Side-chain substitutions in a nanobody designed against a DUF2493 protein

The target is a DUF2493 domain-containing protein from Cyanophyceae, and the binder is a 119-residue nanobody. All structures and effects described here come from structure prediction rather than measurement, and real binding may differ.

Target sequence: MLSIRTGMKVAIIGSRNYAKLHLVQKMVEVLPPGCILVSGGARGVDTIAEEAARSRGLTVQVFPAEWRKYGRGAGIRRNRDIIAHADVVLAFWNGMSPGTEHSIQLAKSLGKPVQVFQ

Starting design: QVQLQESGGGLVQAGGSLRLSCAASGSISSIYSMGWYRQAPGKLRELVAAINKRGKTLYADSVKGRFTISRDNAKNTVYLQMNSLKAEDTAVYYCNAESVSEDYIDDYWGQGTQVTVSS

Predicted starting complex, target first:
Amino acid sequence: MLSIRTGMKVAIIGSRNYAKLHLVQKMVEVLPPGCILVSGGARGVDTIAEEAARSRGLTVQVFPAEWRKYGRGAGIRRNRDIIAHADVVLAFWNGMSPGTEHSIQLAKSLGKPVQVFQ
Amino acid sequence: QVQLQESGGGLVQAGGSLRLSCAASGSISSIYSMGWYRQAPGKLRELVAAINKRGKTLYADSVKGRFTISRDNAKNTVYLQMNSLKAEDTAVYYCNAESVSEDYIDDYWGQGTQVTVSS
């Protein structure tokens, strides 16, 4: 279990088809005060996390994909920025999606603490 | 670069069975996973089943125990066996493929095939 402290930048990433959205909300609700939520603005995991964080009064930093500028590569570029920015990563992964798998592996390669929820 | 061709949809009585097929062609070496989504009128498109290159499968809760996804690697084709069909399974079913390269993750979609379950 990751140790998350006040003031940490906590990235929330997840599969577009992740089913247990209530788990995402619960994890955000128990974050220490003063954490900064870092998210990609996508539907599903990202949106649930952002809404829960705002309801708690946490700072939310959204990294939207720049589809117009980068086209097909915008999602991967955005995810790299999220992972580089974060102190810790919480990944809500359906076990299938390659985008979330890529982000998990990137976080590990950069030495960022990662916890994976399936 | 990847084309997906669905077949096997149609009209079926409740309790009956259908088998959907989706054949992939084109630049298929980068395909990571294939699967099926469905969309009923007035509803969002939802995942039904998926299978990845390692053989791991994922099913929507609403179809577990009734639907089975399988893959024929030699034909680059996935199948969805749909048993014990219910009226709520009525939808357009879309084949999906996700392909992965170093810099891109791409989705490819079929044109869709109608499945209608009558009572």

Residues are numbered sequentially along each chain, not by an antibody scheme. In the starting design, CDR1 and CDR2 cover the target's loop at N94 to S97 and the helix that follows. The binder's Y32 lies on target P98, Y32 and R54 both reach target E101, and A50, N52 and L58 gather around target M96. CDR3 runs across target P98 and I76 and offers acidic side chains to the target's R16, R72 and R80. Framework residue Y37 hydrogen bonds to target R16 and N17. Every substitution below is in the binder and is made on the current lead, the best design so far.

Step 1. N52D and L58Q, both in CDR2, have a strongly unfavorable predicted effect on binding. N52 and L58 originally rest against target M96, with L58 also touching N94, but the variant cannot be placed on the target with confidence. A charge and a polar amide plausibly make poor neighbors for a nonpolar methionine, though either could be responsible. The starting design remains the lead.

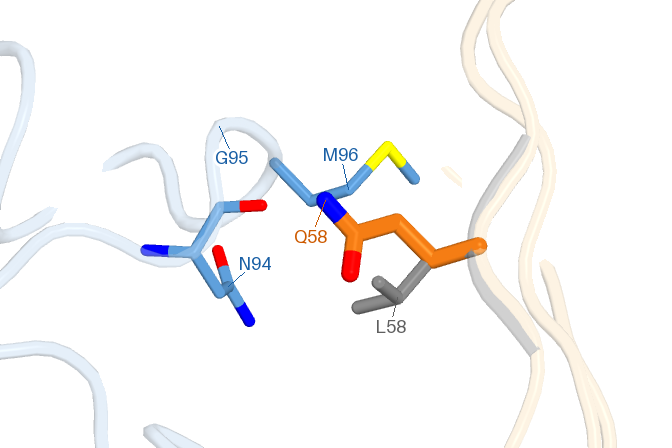
L58Q laid onto the earlier pose beside target N94, G95 and M96, with the old side chain gray, the new one orange and target residues blue. Dashes in these pictures mark polar contacts in a single prediction; only those that persist from model to model count as bonds in the text.

Step 2. Y32F in CDR1 likely gives a better binder than the current lead. Removing the hydroxyl costs the hydrogen bond to target E101, while the ring stays on target P98. The binder's D106 also loses its packing against target R72. These losses do not explain the gain, but they suggest that the ring matters more here than the hydroxyl. Y32F is carried forward.

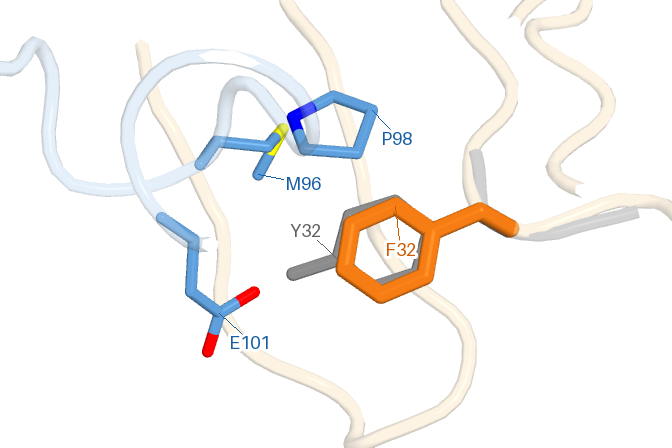
Y32F near target M96, P98 and E101.

Step 3. The CDR3 variant Y104W with D107E shows a large computed loss in affinity. In the lead, Y104 lies against target R72 and G73, and D107 forms a salt bridge with target R16. The variant has no reliable pose. Both replacements keep their chemical class but are larger, so crowding or a misplaced charge is a possible cause. Neither is kept.

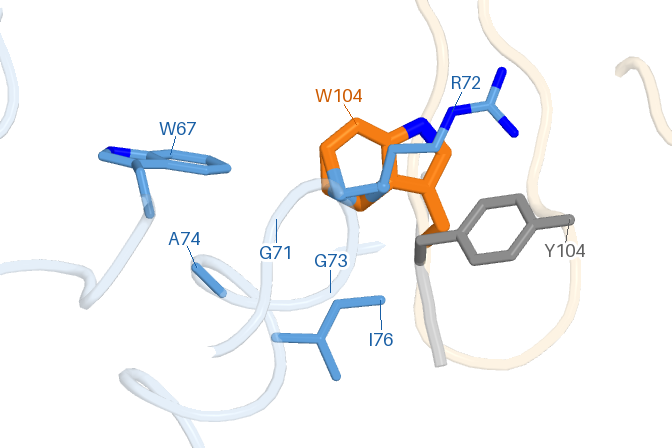
Y104W among target residues including R72, G73 and I76.

Step 4. E102G and D106G together render the binder far less sticky in the model. In CDR3, E102 only grazes target I76 and R80, whereas D106 forms a salt bridge with target R72. No dependable pose emerges for the variant. Losing that charge pair could account for this, as could loosening the loop with two glycines. The lead is unchanged.

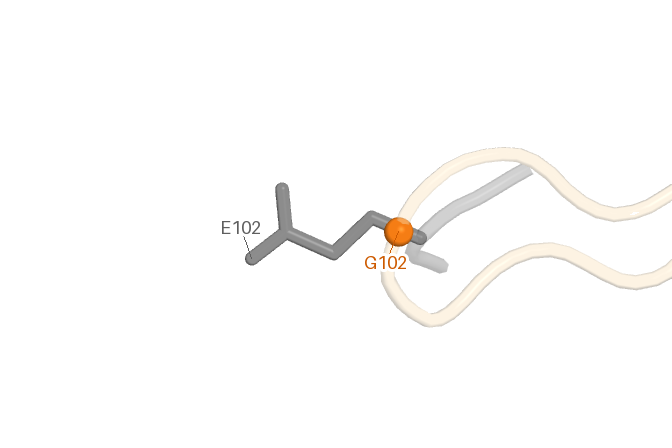
E102G, with no target residue close enough to be drawn.

Step 5. R54Y with V100R is predicted to enhance affinity over the current lead. In CDR2, Y54 trades a salt bridge with target E101 for a hydrogen bond. In CDR3, V100 touches only target P98, while the longer R100 also lies against I76 and H102. The binder's F32 gains contact with target W93, S97 and E101, although I105 slips off target P98. Broader packing probably helps, but the credit cannot be divided. Both substitutions are carried forward.

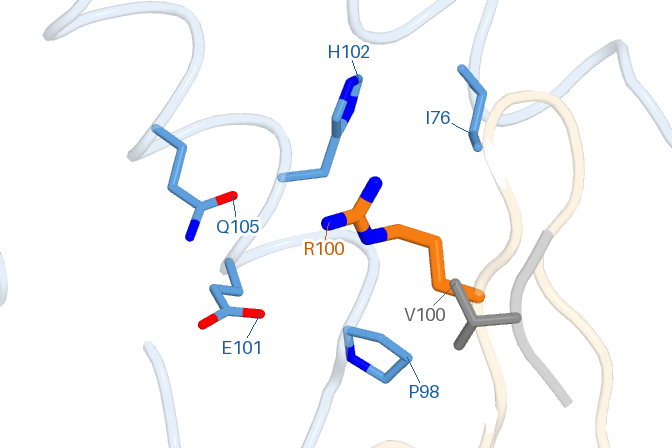
V100R near target I76, P98, E101 and H102.

Step 6. For L58I with E98R, the expected effect on binding is unfavorable. I58 keeps the leucine's contacts with target N94 and M96, and the binder's K56 gains one with M96. In CDR3, R98 still touches target P98 but cannot form the glutamate's salt bridge with R16. The charge reversal is the more visible change, though it is not tested alone. The lead stands.

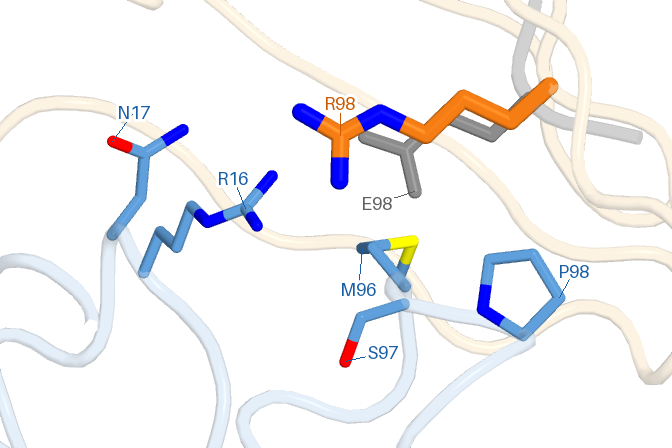
E98R near target R16, N17 and P98.

Step 7. I105N in CDR3 likely makes a far poorer binder than the current lead. The isoleucine sits against target I76 and G99, and with asparagine the model finds no convincing placement. Because this substitution comes alone, the loss belongs to position 105. The natural inference is that this patch needs a hydrophobic partner, which a small polar amide cannot supply. I105N is dropped.

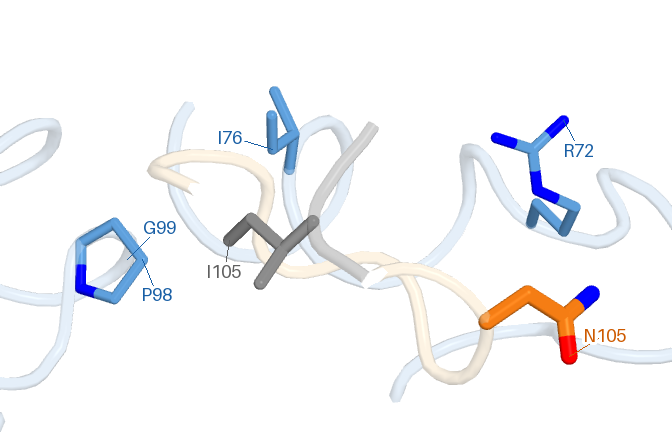
I105N laid onto the earlier pose near target R72, I76, P98 and G99.

Step 8. The variant T57I with D103F shows a predicted loss in affinity. Position 57 in CDR2 only brushes target M96 with either side chain. In CDR3, D103 gives up its salt bridge with target R80, and the phenylalanine merely skims R72, G73 and I76. The binder's E102 also loses its backbone hydrogen bond to R80. A weakly engaged ring seems a poor exchange for these polar contacts, even with K56 now touching target M96. Neither is kept.

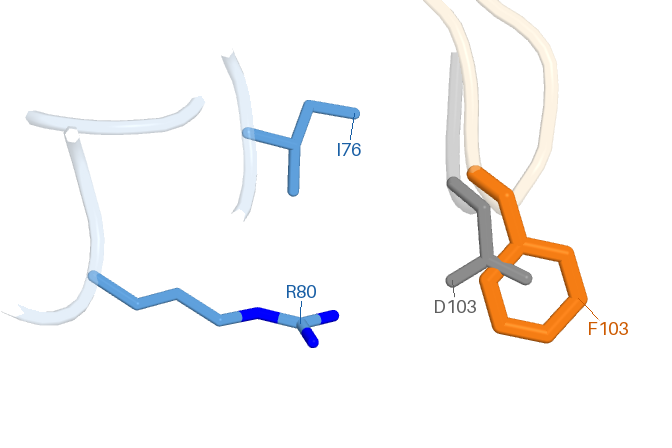
D103F near target I76 and R80.

Step 9. Y104E and I105L leave the binder about as sticky as before in the model. E104 stays on target R72 but loses the tyrosine's contact with G73. L105 keeps target I76 and G99, adds P98, and forms a backbone-to-backbone hydrogen bond with R72. Elsewhere in the binder, D106 regains its packing on target R72, and E102 loses its hydrogen bond to target R80. Gains and losses may cancel. The lead is unchanged.

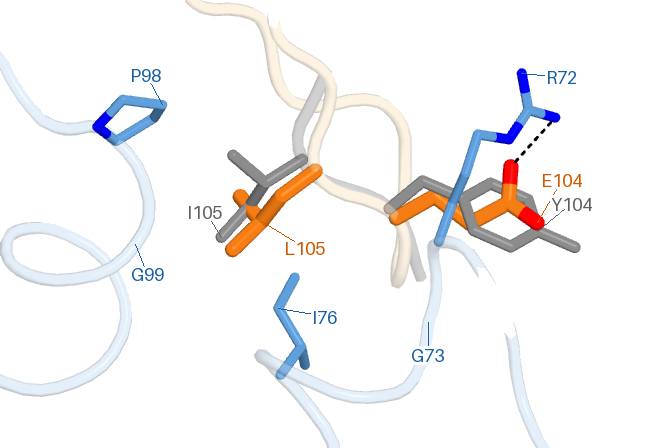
I105L and Y104E near target R72, G73, I76, P98 and G99.

Step 10. F32Y with S33D is predicted to reduce affinity sharply. In the lead, F32 covers target W93, M96, S97, P98 and E101, while S33 touches M96 and hydrogen bonds to its backbone. The variant cannot be positioned reliably. Since the starting design accommodates Y32, suspicion falls more on the aspartate, whose charge would sit against the methionine, but the pair does not prove this. Both are discarded.

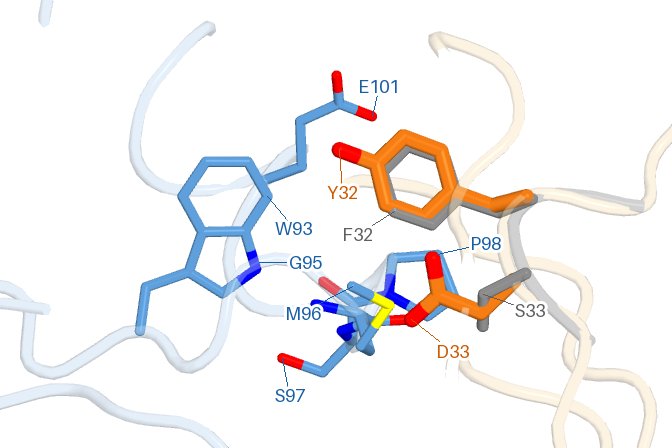
F32Y and S33D laid onto the earlier pose beside target W93, M96, S97, P98 and E101.

Step 11. F32M with T57Y has a strongly unfavorable computed effect on binding. The broad contact of F32 and the marginal touch of T57 on target M96 give way to an uncertain pose. Flexible methionine may be unable to stand in for a flat ring, or tyrosine may be too bulky at 57. The lead stands.

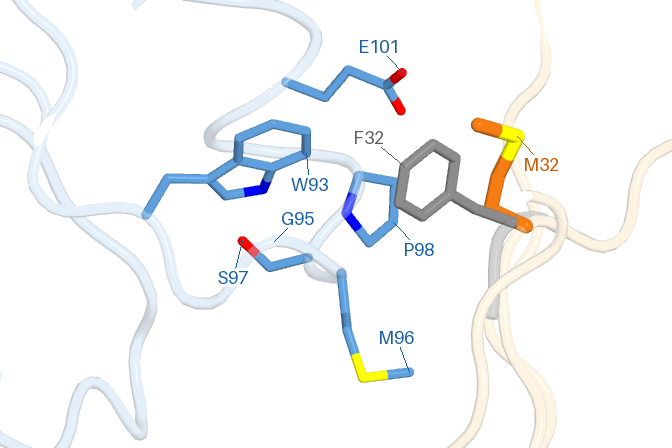
F32M near target W93, M96, S97, P98 and E101.

Step 12. T57E with I105H likely gives a poorer binder than the current lead. E57 remains at the fringe of target M96. H105 keeps target I76 and G99 and adds P98, and the binder's R100 gains a salt bridge with target E101. However, the binder's E102 and D103 lose their bonds to target R80, and Y104 leaves target G73. The polar ring may fit the patch at the expense of the neighboring loop. Neither is kept.

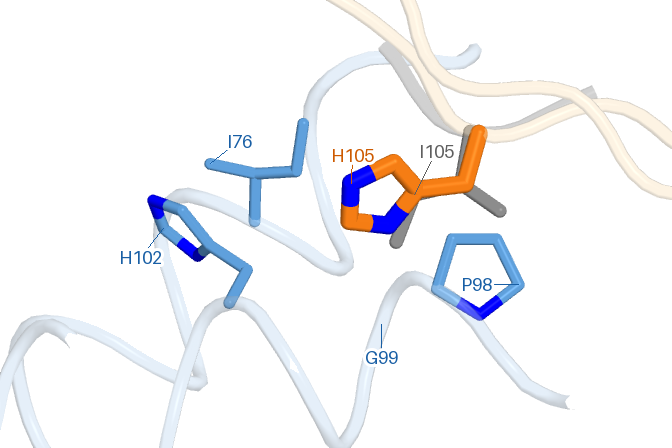
I105H near target I76, P98, G99 and H102.

Step 13. The variant E102G with I105L shows a predicted gain in affinity. G102 loses the backbone hydrogen bond to target R80 and only grazes I76. L105 adds target P98 to the isoleucine's contacts, while the binder's D103 settles against target I76 and D106 against target R72. Glycine may let CDR3 seat more closely around the leucine. Its acceptance here also points toward D106G, or the double glycine, as the trouble in step 4. Both are carried forward.

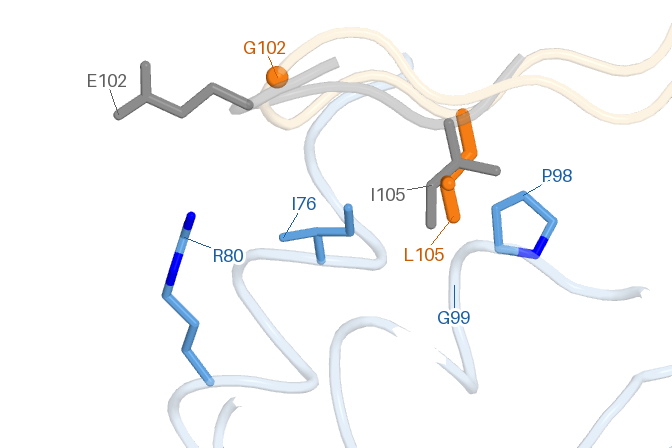
I105L and E102G near target I76, R80, P98 and G99.

Step 14. S33T with L105I renders the binder much less sticky in the model. T33 keeps the serine's packing and hydrogen bond with target M96, and I105 touches the same target I76, P98 and G99 as leucine. The contacts therefore do not explain the loss. Both replacements branch close to the backbone and might strain the fit, although earlier leads tolerate I105. The lead is retained.

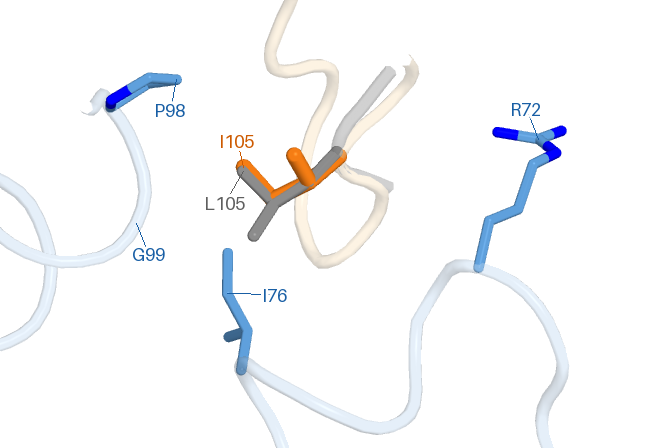
L105I near target R72, I76, P98 and G99.

Step 15. S33G with D106Y is predicted to reduce affinity greatly. These remove the serine side chain that meets target M96 and the carboxylate that pairs with target R72, and no trustworthy pose remains. Each position has now been changed only in variants that fare badly, which suggests that both matter, though neither is changed alone. Both substitutions are dropped.

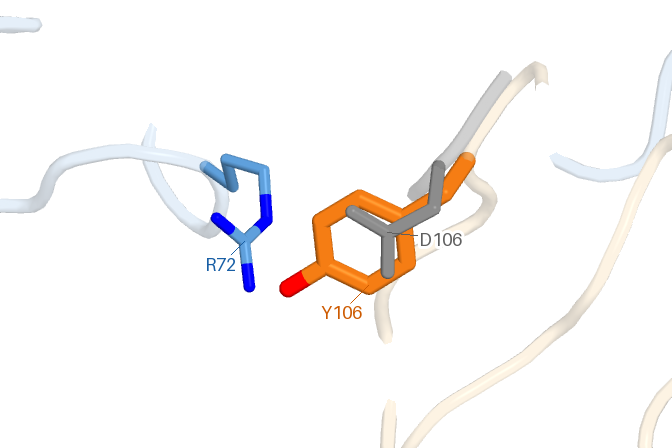
D106Y laid onto the earlier pose beside target R72.

Step 16. For E98R with Y104E, the expected effect on binding is roughly nil. In this lead, the binder's E98 only packs on target P98. R98 adds target S97 but brings a like charge close to R16. E104 leaves target G73 and forms a salt bridge with R72, which may offset that repulsion. The lead does not change.

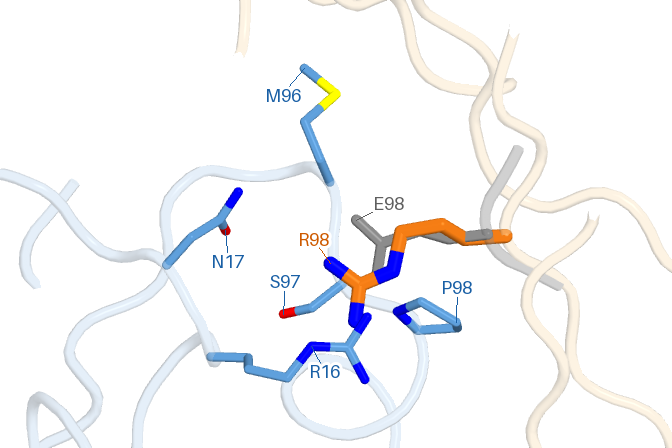
E98R near target R16, S97 and P98.

Step 17. L58I with Y104E is likely on par with the current lead. I58 holds target M96 but loses N94, and the binder's K56 gains contact with target G95. E104 again exchanges target G73 for a salt bridge with R72. L58I and E98R lose ground together in step 6, yet each breaks even beside Y104E, so either the glutamate compensates or the newer lead is more forgiving. Neither is kept.

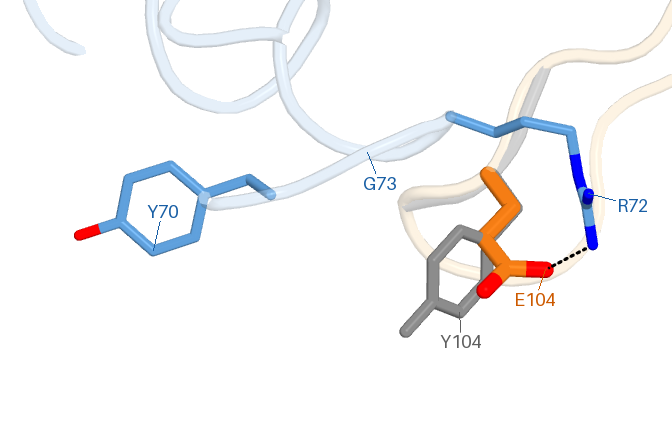
Y104E near target Y70, R72 and G73.

The best design is the lead from step 13. It carries Y32F, R54Y, V100R, E102G and I105L, has a confidently modelled interface, and is predicted to bind far better than the start.

Final design: QVQLQESGGGLVQAGGSLRLSCAASGSISSIFSMGWYRQAPGKLRELVAAINKYGKTLYADSVKGRFTISRDNAKNTVYLQMNSLKAEDTAVYYCNAESRSGDYLDDYWGQGTQVTVSS

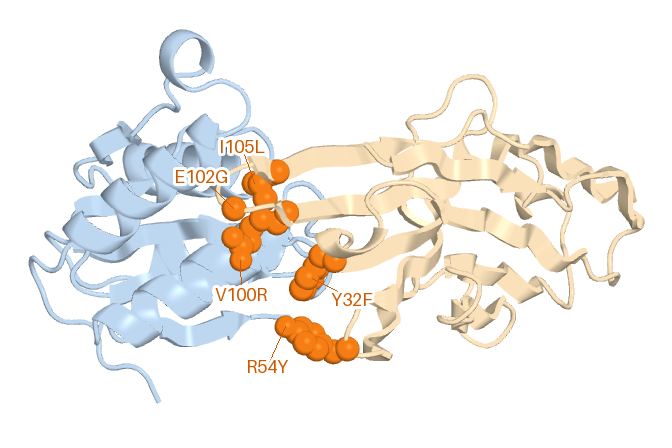
The final complex, with the target pale blue, the binder pale orange and the side chains that differ from the start as orange spheres.

The predictions favor close, largely nonpolar packing over the target's M96, P98 and I76. In the binder, this means phenylalanine at 32, a small serine at 33 to meet the backbone of target M96, and N52 and a hydrophobic residue at 58 beside that methionine. Position 105 needs an aliphatic side chain, with leucine doing best alongside G102. Y54 and R100, favored as a pair, extend the interface to target E101 and H102.

Around this core, the predictions favor keeping the binder's D103, D106 and D107 opposite target R80, R72 and R16, respectively. Position 104 appears to accept tyrosine or glutamate, while no variant changed at 57 brings a gain. They disfavor polar residues at 105, added charge against target M96, and larger side chains at 33 or at 104 and 107 together. Most of these preferences rest on paired substitutions, so the firmest are the two tested alone: phenylalanine over tyrosine at 32, and isoleucine over asparagine at 105.